# Mutating a minibinder against an OHCU decarboxylase domain

The target was an oxo-4-hydroxy-4-carboxy-5-ureidoimidazoline (OHCU) decarboxylase domain-containing protein from a Chloroflexota bacterium.

Target sequence: MSDDLRSVFERSPTLLERLIPRLTADDSPEDVVEKTRVIIEELPETDQIAILEAHPRIGAPVSTLSEPSRREQGAEAEASVLRELMTLQAQYERAFGFRFVVFVAGRSKEQLLPVLRERLTRSRHAELRAGIDAFLAISLDRLRKARAEAR

Starting minibinder sequence: MSLAERLANAPPEDQEALFRAFREELREIDDPIAVFRSLSPEDRERLAEVALRMYYSGDEELQEIGERFMDAFIDFENLPPARR

Predicted structure:
């Protein structure tokens, strides 16, 4: 039970401490994610940033990724794509002060390059919101998959 | 020839062995940006490629050093020219 939540909410113990008391046995994945969203909206920005910082960079070596992150990131990319992803993500982090988080949704790493370039043009406020929305989408997908595997 | 120049110009088959041989020296570098600053533009690019290869090597120790040097290369490239 808590191991599934830890894998879903990757390295976010403060979030889990607030979430677990609000959960019931009857909560759907959608219910869990909605409760999570409400908690995150109550957090100061520094804690919201910590949630994003817990996620790995896109293209991190497979040996450093959690199992859910491995599945989500998919196949290895060409070295030139990995180098550009690294460059753009470092630029993103320098510009905004938090990690780029995206719900990959089956896209290749190469397909994420234009997504990342476009998101670099946005305001910091818009990007903090986009990162949290992506975190919630990832969490929902992981919860749905965990419930399906438990059946 | 500096360690950085040796690594930048090492044949691909020797790169892991050189990184392992000098891992303690590489870890003890306080400011890897200064390493890139000391190199020619060509050697910066070569060292960045070696670091990227080490980052994806599958060896945890080399991955750590490779990531650190790749981050430093990216930071160097983002400096204004006067600070390079």
């Amino acid at each position: 039970m808590s191991d599934d939540l830890r894998s879903v909410f990757e390295r976010s113990p403060t979030l889990l401490e607030r979430l677990i008391p609000r959960l019931t046995a009857d909560d759907s994945p959608e219910d869990v994610v909605e409760k999570t969203r409400v908690i995150i909206e109550e957090l100061p920005e520094t804690d919201q940033i910590a949630i994003l910082e817990a996620h790995p960079r896109i293209g991190a070596p497979v040996s450093t990724l959690s199992e859910p992150s491995r599945r989500e990131q998919g196949a290895e990319a060409e070295a030139s794509v990995l180098r550009e992803l690294m460059t753009l993500q470092a630029q993103y982090e320098r510009a905004f002060g938090f990690r780029f988080v995206v719900f990959v949704a089956g896209r290749s790493k190469e397909q994420l390059l234009p997504v990342l370039r476009e998101r670099l043009t946005r305001s910091r406020h818009a990007e903090l919101r986009a990162g949290i929305d992506a975190f919630l989408a990832i969490s929902l997908d992981r919860l749905r998959k965990a419930r399906a595997e438990a059946r | 020839m500096s360690l950085a120049e040796r690594l930048a110009n090492a044949p691909p088959e020797d790169q892991e062995a050189l990184f392992r041989a000098f891992r303690e020296e590489l870890r003890e570098i306080d400011d890897p940006i200064a390493v890139f600053r000391s190199l020619s533009p060509e050697d910066r690019e070569r060292l960045a490629e070696v670091a990227l290869r080490m980052y994806y090597s599958g060896d945890e120790e080399l991955q750590e050093i490779g990531e650190r040097f790749m981050d430093a290369f990216i930071d160097f490239e983002n400096l204004p020219p006067a600070r390079r």

All structures and binding effects described here came from computation rather than measurement.

1. Mutating binder Glu49 to Tyr, Leu52 to Arg and Tyr55 to Arg seemed, in the prediction, to hurt binding severely. All three sat in the binder's fourth helix, where Glu49 had grazed target Arg83, Leu52 had packed against it, and Tyr55 had rested on target Pro61 and Met86. The variant could not be placed reliably on the target. Adding positive charge near Arg83 while giving up nonpolar packing may have been costly, but no mutation could be blamed individually. The starting sequence remained the working design.

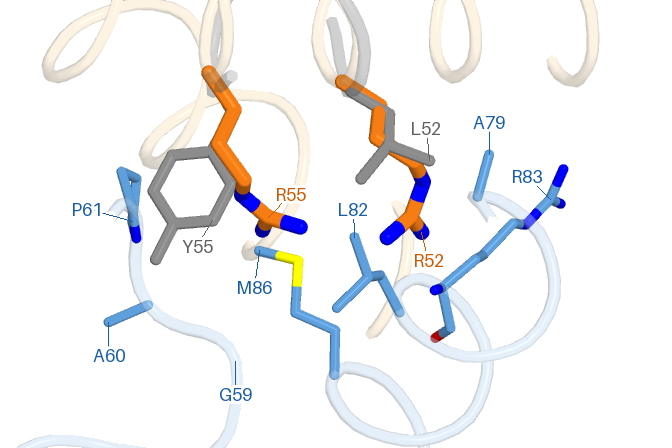
Binder Leu52 to Arg and Tyr55 to Arg, laid onto the earlier pose near target Pro61, Arg83 and Met86, with old side chains in gray, new ones in orange and target residues in blue. Throughout, dashed lines are the polar contacts of just the one model drawn; the text goes by what most predictions agree on, which may be fewer bonds.

2. Against the target, Asp71 to Tyr made for a better predicted binder. In the binder's fifth helix, Asp71 had formed a salt bridge with Arg57 in a target loop. The tyrosine instead packed on Met86 and Ala90 of a target helix. Elsewhere, binder Gln63 stopped packing on target Pro61, and binder Asp75 lost its salt bridge with target Arg94. Exposed salt bridges often contribute little because water competes for both charges, so covering a nonpolar patch with a ring plausibly outweighed these losses. This variant became the working design.

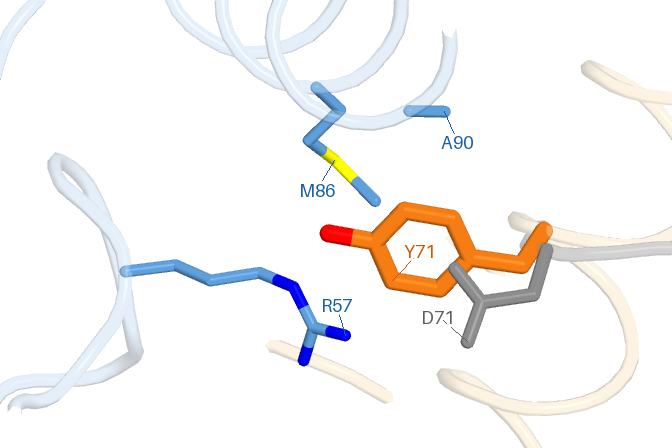
Binder Asp71 to Tyr, with target Arg57, Met86 and Ala90.

3. Predicted affinity was compromised by Tyr56 to Phe. This tyrosine, in the binder's fourth helix, had packed on target Pro61 and Leu82 and made a hydrogen bond to the backbone of target Gly59. Phenylalanine preserved the packing but lacked the hydroxyl needed for that bond, which suggested that a polar link to the loop mattered in this pose. The salt bridge from binder Asp75 to target Arg94 returned without making up the difference. Tyr56 was kept.

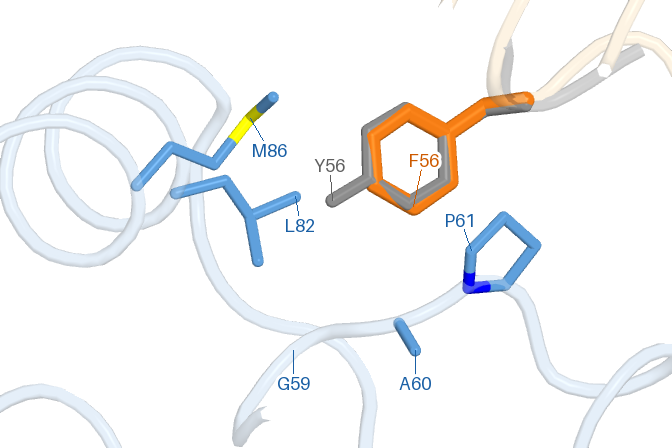
Binder Tyr56 to Phe, with target Gly59, Pro61 and Leu82.

4. Changing Tyr56 to Gln seemed to matter little for predicted binding. Glutamine gave up the packing on target Pro61 but retained both the hydrogen bond to Gly59 and the contact with Leu82. Meanwhile, binder Leu52 reached target Leu82, binder Gln63 regained target Pro61, and the Asp75 salt bridge formed. Read alongside phenylalanine, this suggested that reaching the loop backbone with a polar group counted for more here than having a ring. The working design was unchanged.

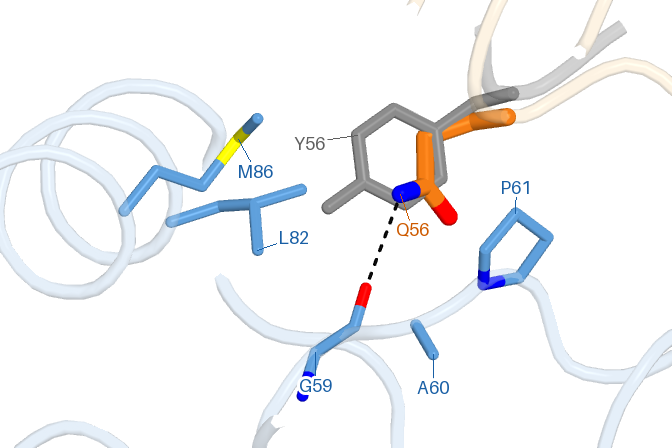
Binder Tyr56 to Gln, with target Gly59, Pro61 and Leu82.

5. Leu52 to Gln made for an essentially unchanged binder in the model. Like leucine, glutamine packed on target Arg83, and its amide added hydrogen bonds to that arginine and to the backbone of target Ala79. Binder Asp75 again paired with target Arg94. An amide must shed water to enter an interface, so the new bonds may only have repaid that cost. Leu52 stayed in the working design.

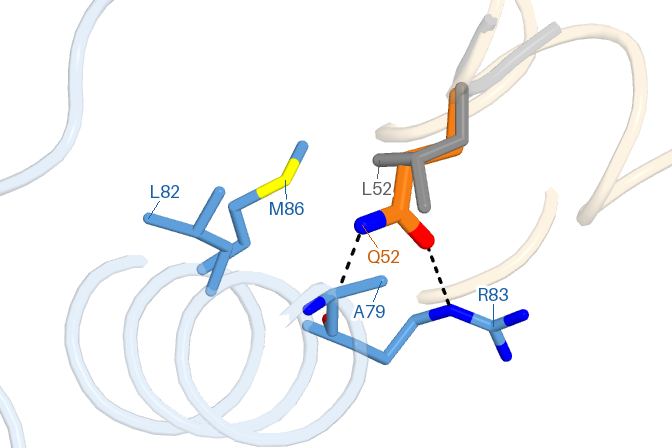
Binder Leu52 to Gln, with target Ala79, Leu82 and Arg83.

6. Computed affinity fell with Leu52 to Ile. Isoleucine still packed on target Arg83, but binder Tyr71 lost its contact with target Met86, even as the Asp75 salt bridge returned. Unlike leucine and glutamine, isoleucine branches right beside the backbone. That shape may have altered how the binder's helices settled on the target, with consequences some distance from the mutation. The variant was set aside.

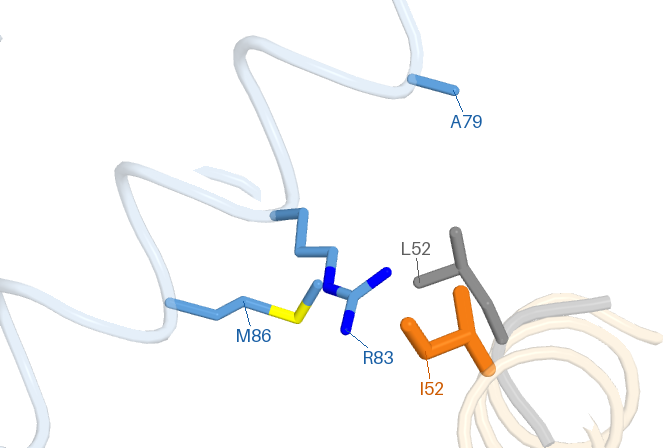
Binder Leu52 to Ile, with target Ala79, Arg83 and Met86.

7. Together, Glu45 to Arg, Tyr56 to Lys and Met70 to Leu were predicted to hurt binding badly. In the working design, Glu45 of the fourth helix had formed a salt bridge with target Arg83, Tyr56 had held the Gly59 loop, and Met70 of the fifth helix had packed on target Met86. No trustworthy pose emerged for the variant. Reversing the charge opposite Arg83 could have turned attraction into repulsion, although the other mutations might have contributed as much. None was carried forward.

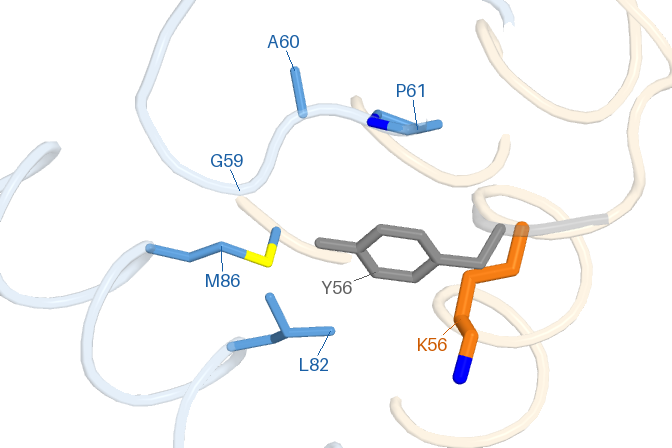
Binder Tyr56 to Lys, laid onto the earlier pose near target Gly59, Pro61 and Leu82.

8. Against the target, Tyr71 to Trp made for a weaker predicted binder. Tryptophan kept the tyrosine's packing on target Met86 and Ala90 and extended to Arg57, while binder Asp75 recovered its bridge to target Arg94. These contacts did not explain the decline. The bulkier ring may have fitted less comfortably, and touching more of the target was no guarantee of a better result. Tyr71 was retained.

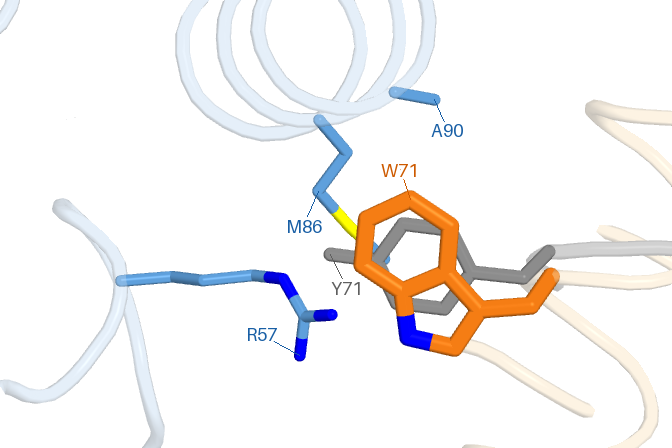
Binder Tyr71 to Trp, with target Arg57, Met86 and Ala90.

9. Modelled affinity was heavily compromised by Glu67 to Pro, Tyr71 to Phe and Asp75 to Gln. Along the binder's fifth helix, Glu67 had formed a salt bridge with target Arg57, Tyr71 had covered target Met86 and Ala90, and Asp75 had only brushed target Arg94. The variant's position on the target was uncertain. Proline cannot donate a backbone hydrogen bond and may have disturbed the helix, but the result gave no separate verdict on any of the mutations. The working design stood.

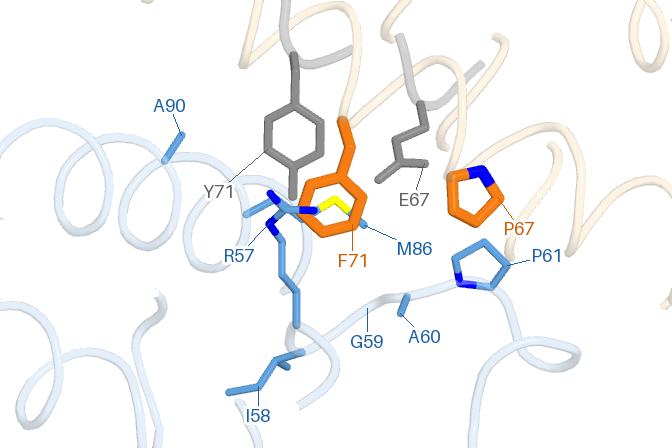
Binder Tyr71 to Phe and Glu67 to Pro, with target Arg57, Met86 and Ala90.

10. Combining Leu52 to His, Met70 to Phe and Asp75 to Lys seemed to do great harm to predicted binding. Leu52 and Met70 had packed on target Arg83 and Met86 respectively, and Asp75 had lain at the edge of target Arg94. The model found no convincing arrangement for the new complex. Rigid rings might have crowded the target helix, and lysine might have repelled Arg94, but these possibilities could not be separated. The mutations were dropped.

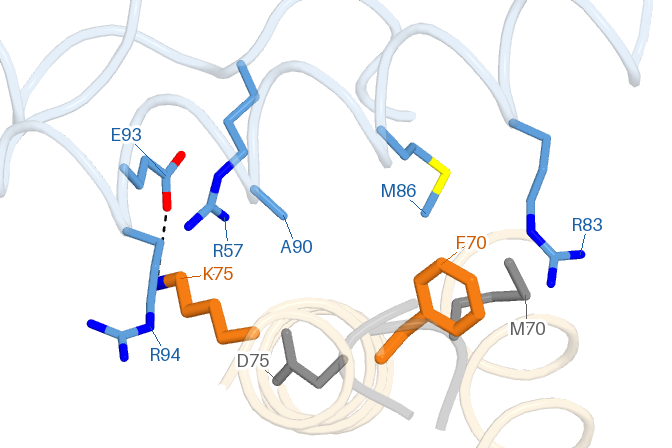
Binder Asp75 to Lys and Met70 to Phe, with target Arg83, Met86 and Arg94.

11. Leu52 to Ile, Tyr55 to Phe and Phe73 to Leu made for a far worse binder in the prediction. Leu52 had lain against target Arg83, Tyr55 against target Pro61 and Met86, and Phe73, in the fifth helix, had made only marginal contact with Arg83. Although each substitution was chemically conservative, the variant had no dependable pose. Isoleucine had already been unfavorable alone, and the larger drop suggested that one or both of the other mutations added to the harm. The working design was kept.

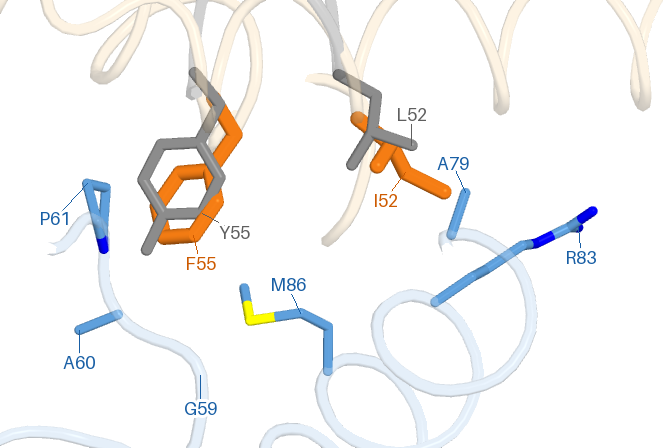
Binder Tyr55 to Phe and Leu52 to Ile, with target Pro61, Arg83 and Met86.

12. Predicted affinity dropped sharply with Tyr55 to Gly, Tyr56 to Arg and Ile74 to Val. The binder's tyrosines had covered target Pro61, Leu82 and Met86, while Ile74, in the fifth helix, had packed on target Met86 and Thr87. How the variant would sit remained unresolved. Glycine removes the side chain and tends to loosen a helix, and valine shortens isoleucine's reach, so the combination may have left too little packing. It was not adopted.

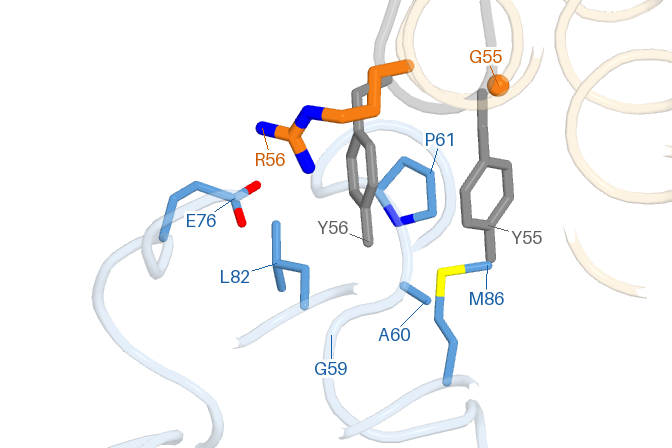
Binder Tyr56 to Arg and Tyr55 to Gly, laid onto the earlier pose near target Gly59, Pro61, Leu82 and Met86.

13. Phe73 to Tyr seemed to leave computed binding about where it was. Both rings only skimmed target Arg83, so the added hydroxyl apparently had little to act on. The bridge between binder Asp75 and target Arg94 appeared once more. Having turned up in both neutral and weaker variants, it looked like a poor guide to the quality of a design. Phe73 was left in place.

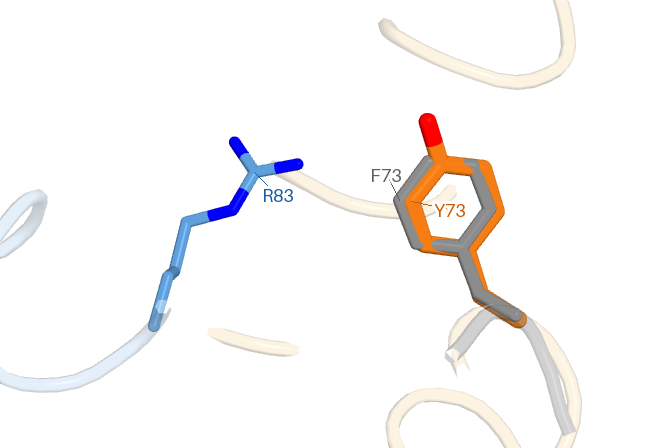
Binder Phe73 to Tyr, with target Arg83.

14. Against the target, Leu52 to Glu made for a much poorer predicted binder. Leucine had packed on target Arg83, so an acid might have seemed a natural partner, yet no reliable pose was obtained and there were no new contacts to explain the loss. Glutamine, which has nearly the same shape, had been tolerated, pointing to the charge as the problem. A carboxylate is costly to strip of water and cannot donate a hydrogen bond to a backbone carbonyl. The working design kept Leu52.

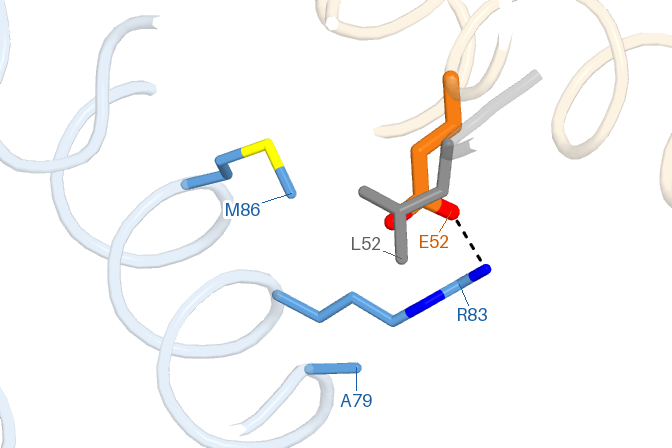
Binder Leu52 to Glu, with target Ala79, Arg83 and Met86.

15. Modelled affinity was severely reduced by Tyr55 to Pro, Tyr56 to Gln and Met70 to Gln. Binder Tyr55 and Met70 had both packed on target Met86, and Tyr56 had bonded to target Gly59. The variant could not be positioned with confidence. Since Gln56 alone had been tolerated, suspicion fell on a proline within the fourth helix, a more polar side chain facing Met86, or the combination. The variant was discarded.

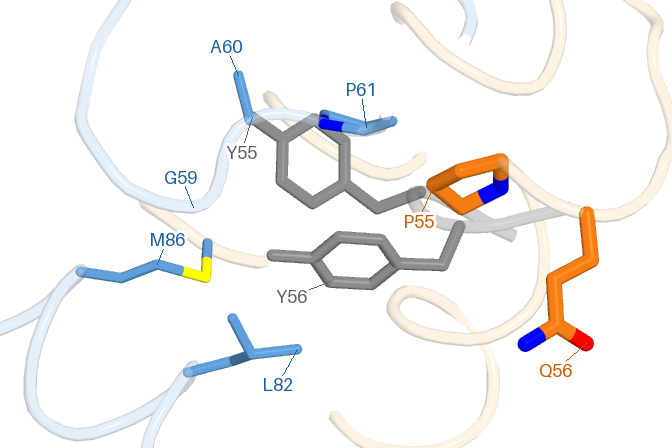
Binder Tyr56 to Gln and Tyr55 to Pro, laid onto the earlier pose near target Gly59, Pro61 and Met86.

16. Tyr55 to Val, Tyr56 to Gln and Asn78 to Ala seemed, in the prediction, to help binding greatly. The pose shifted. Val55 packed on target Leu82, where the tyrosine had touched Pro61 and Met86. Gln56 packed on target Ala79 and Leu82, without the former hydrogen bond to Gly59 or the contact with Pro61. In the fifth helix, Asn78 had scarcely reached target Gln91, whereas Ala78 packed on target Arg94. Binder Leu52 also gained target Leu82, Met70 gained target Arg83, and Asp75 bridged to target Arg94, while binder Gln63 lost its hydrogen bond to target Ser63. Smaller side chains may have let the binder settle more snugly along the target helix, making the bond to Gly59 dispensable. No single mutation could be credited, and Gln56 alone had been neutral. This variant became the working design.

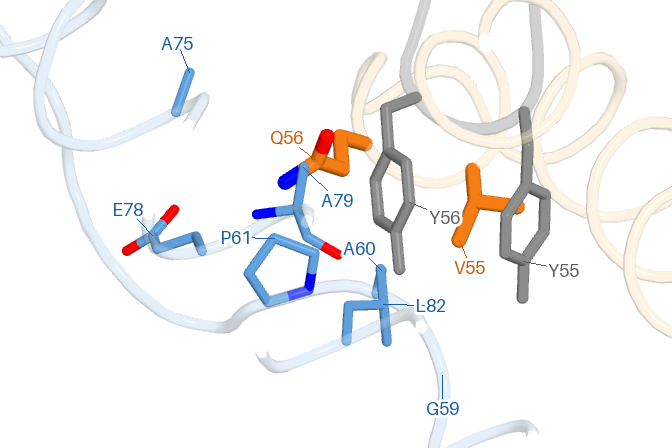
Binder Tyr56 to Gln and Tyr55 to Val, with target Gly59, Pro61, Ala79 and Leu82.

The best design overall carried Tyr55 to Val, Tyr56 to Gln, Asp71 to Tyr and Asn78 to Ala. Its interface was modelled with confidence, and it was predicted to bind far better than the starting design.

Final sequence: MSLAERLANAPPEDQEALFRAFREELREIDDPIAVFRSLSPEDRERLAEVALRMVQSGDEELQEIGERFMYAFIDFEALPPARR

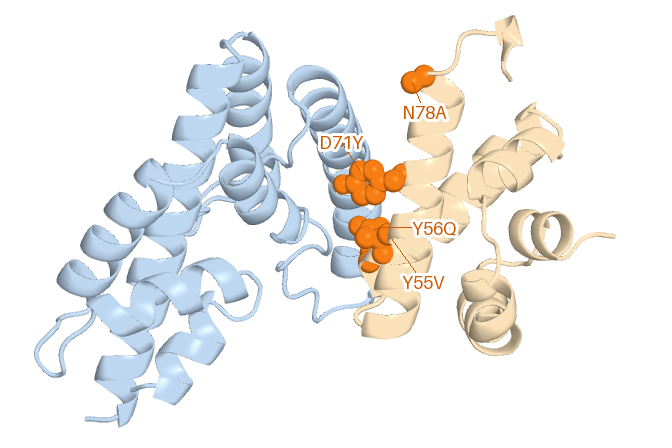
The whole final complex, with the target in pale blue, the binder in pale orange and the side chains that differ from the start as orange spheres.

The predictions favored a binder that covered the target's helical surface from Ala79 to Arg94 with mostly uncharged side chains. Binder Leu52, Val55 and Gln56 gathered around target Leu82, while Met70, Tyr71 and Ile74 surrounded target Met86. Position 71 was best served by tyrosine rather than aspartate or tryptophan, and position 52 by leucine or glutamine. Compact residues at 55 and 78 succeeded as a set with Gln56, and position 56 appeared to need a hydrogen bond to target Gly59 only in the earlier pose. Acidic residues at binder positions 45 and 75 paired with target Arg83 and Arg94, although the latter bridge did not track the outcomes.

The predictions argued most directly against isoleucine or glutamate at 52, tryptophan at 71 and, in the earlier pose, phenylalanine at 56. Proline or glycine in the contacting helices and positive charges facing the target's arginines also looked best avoided, though that evidence came only from combined mutations.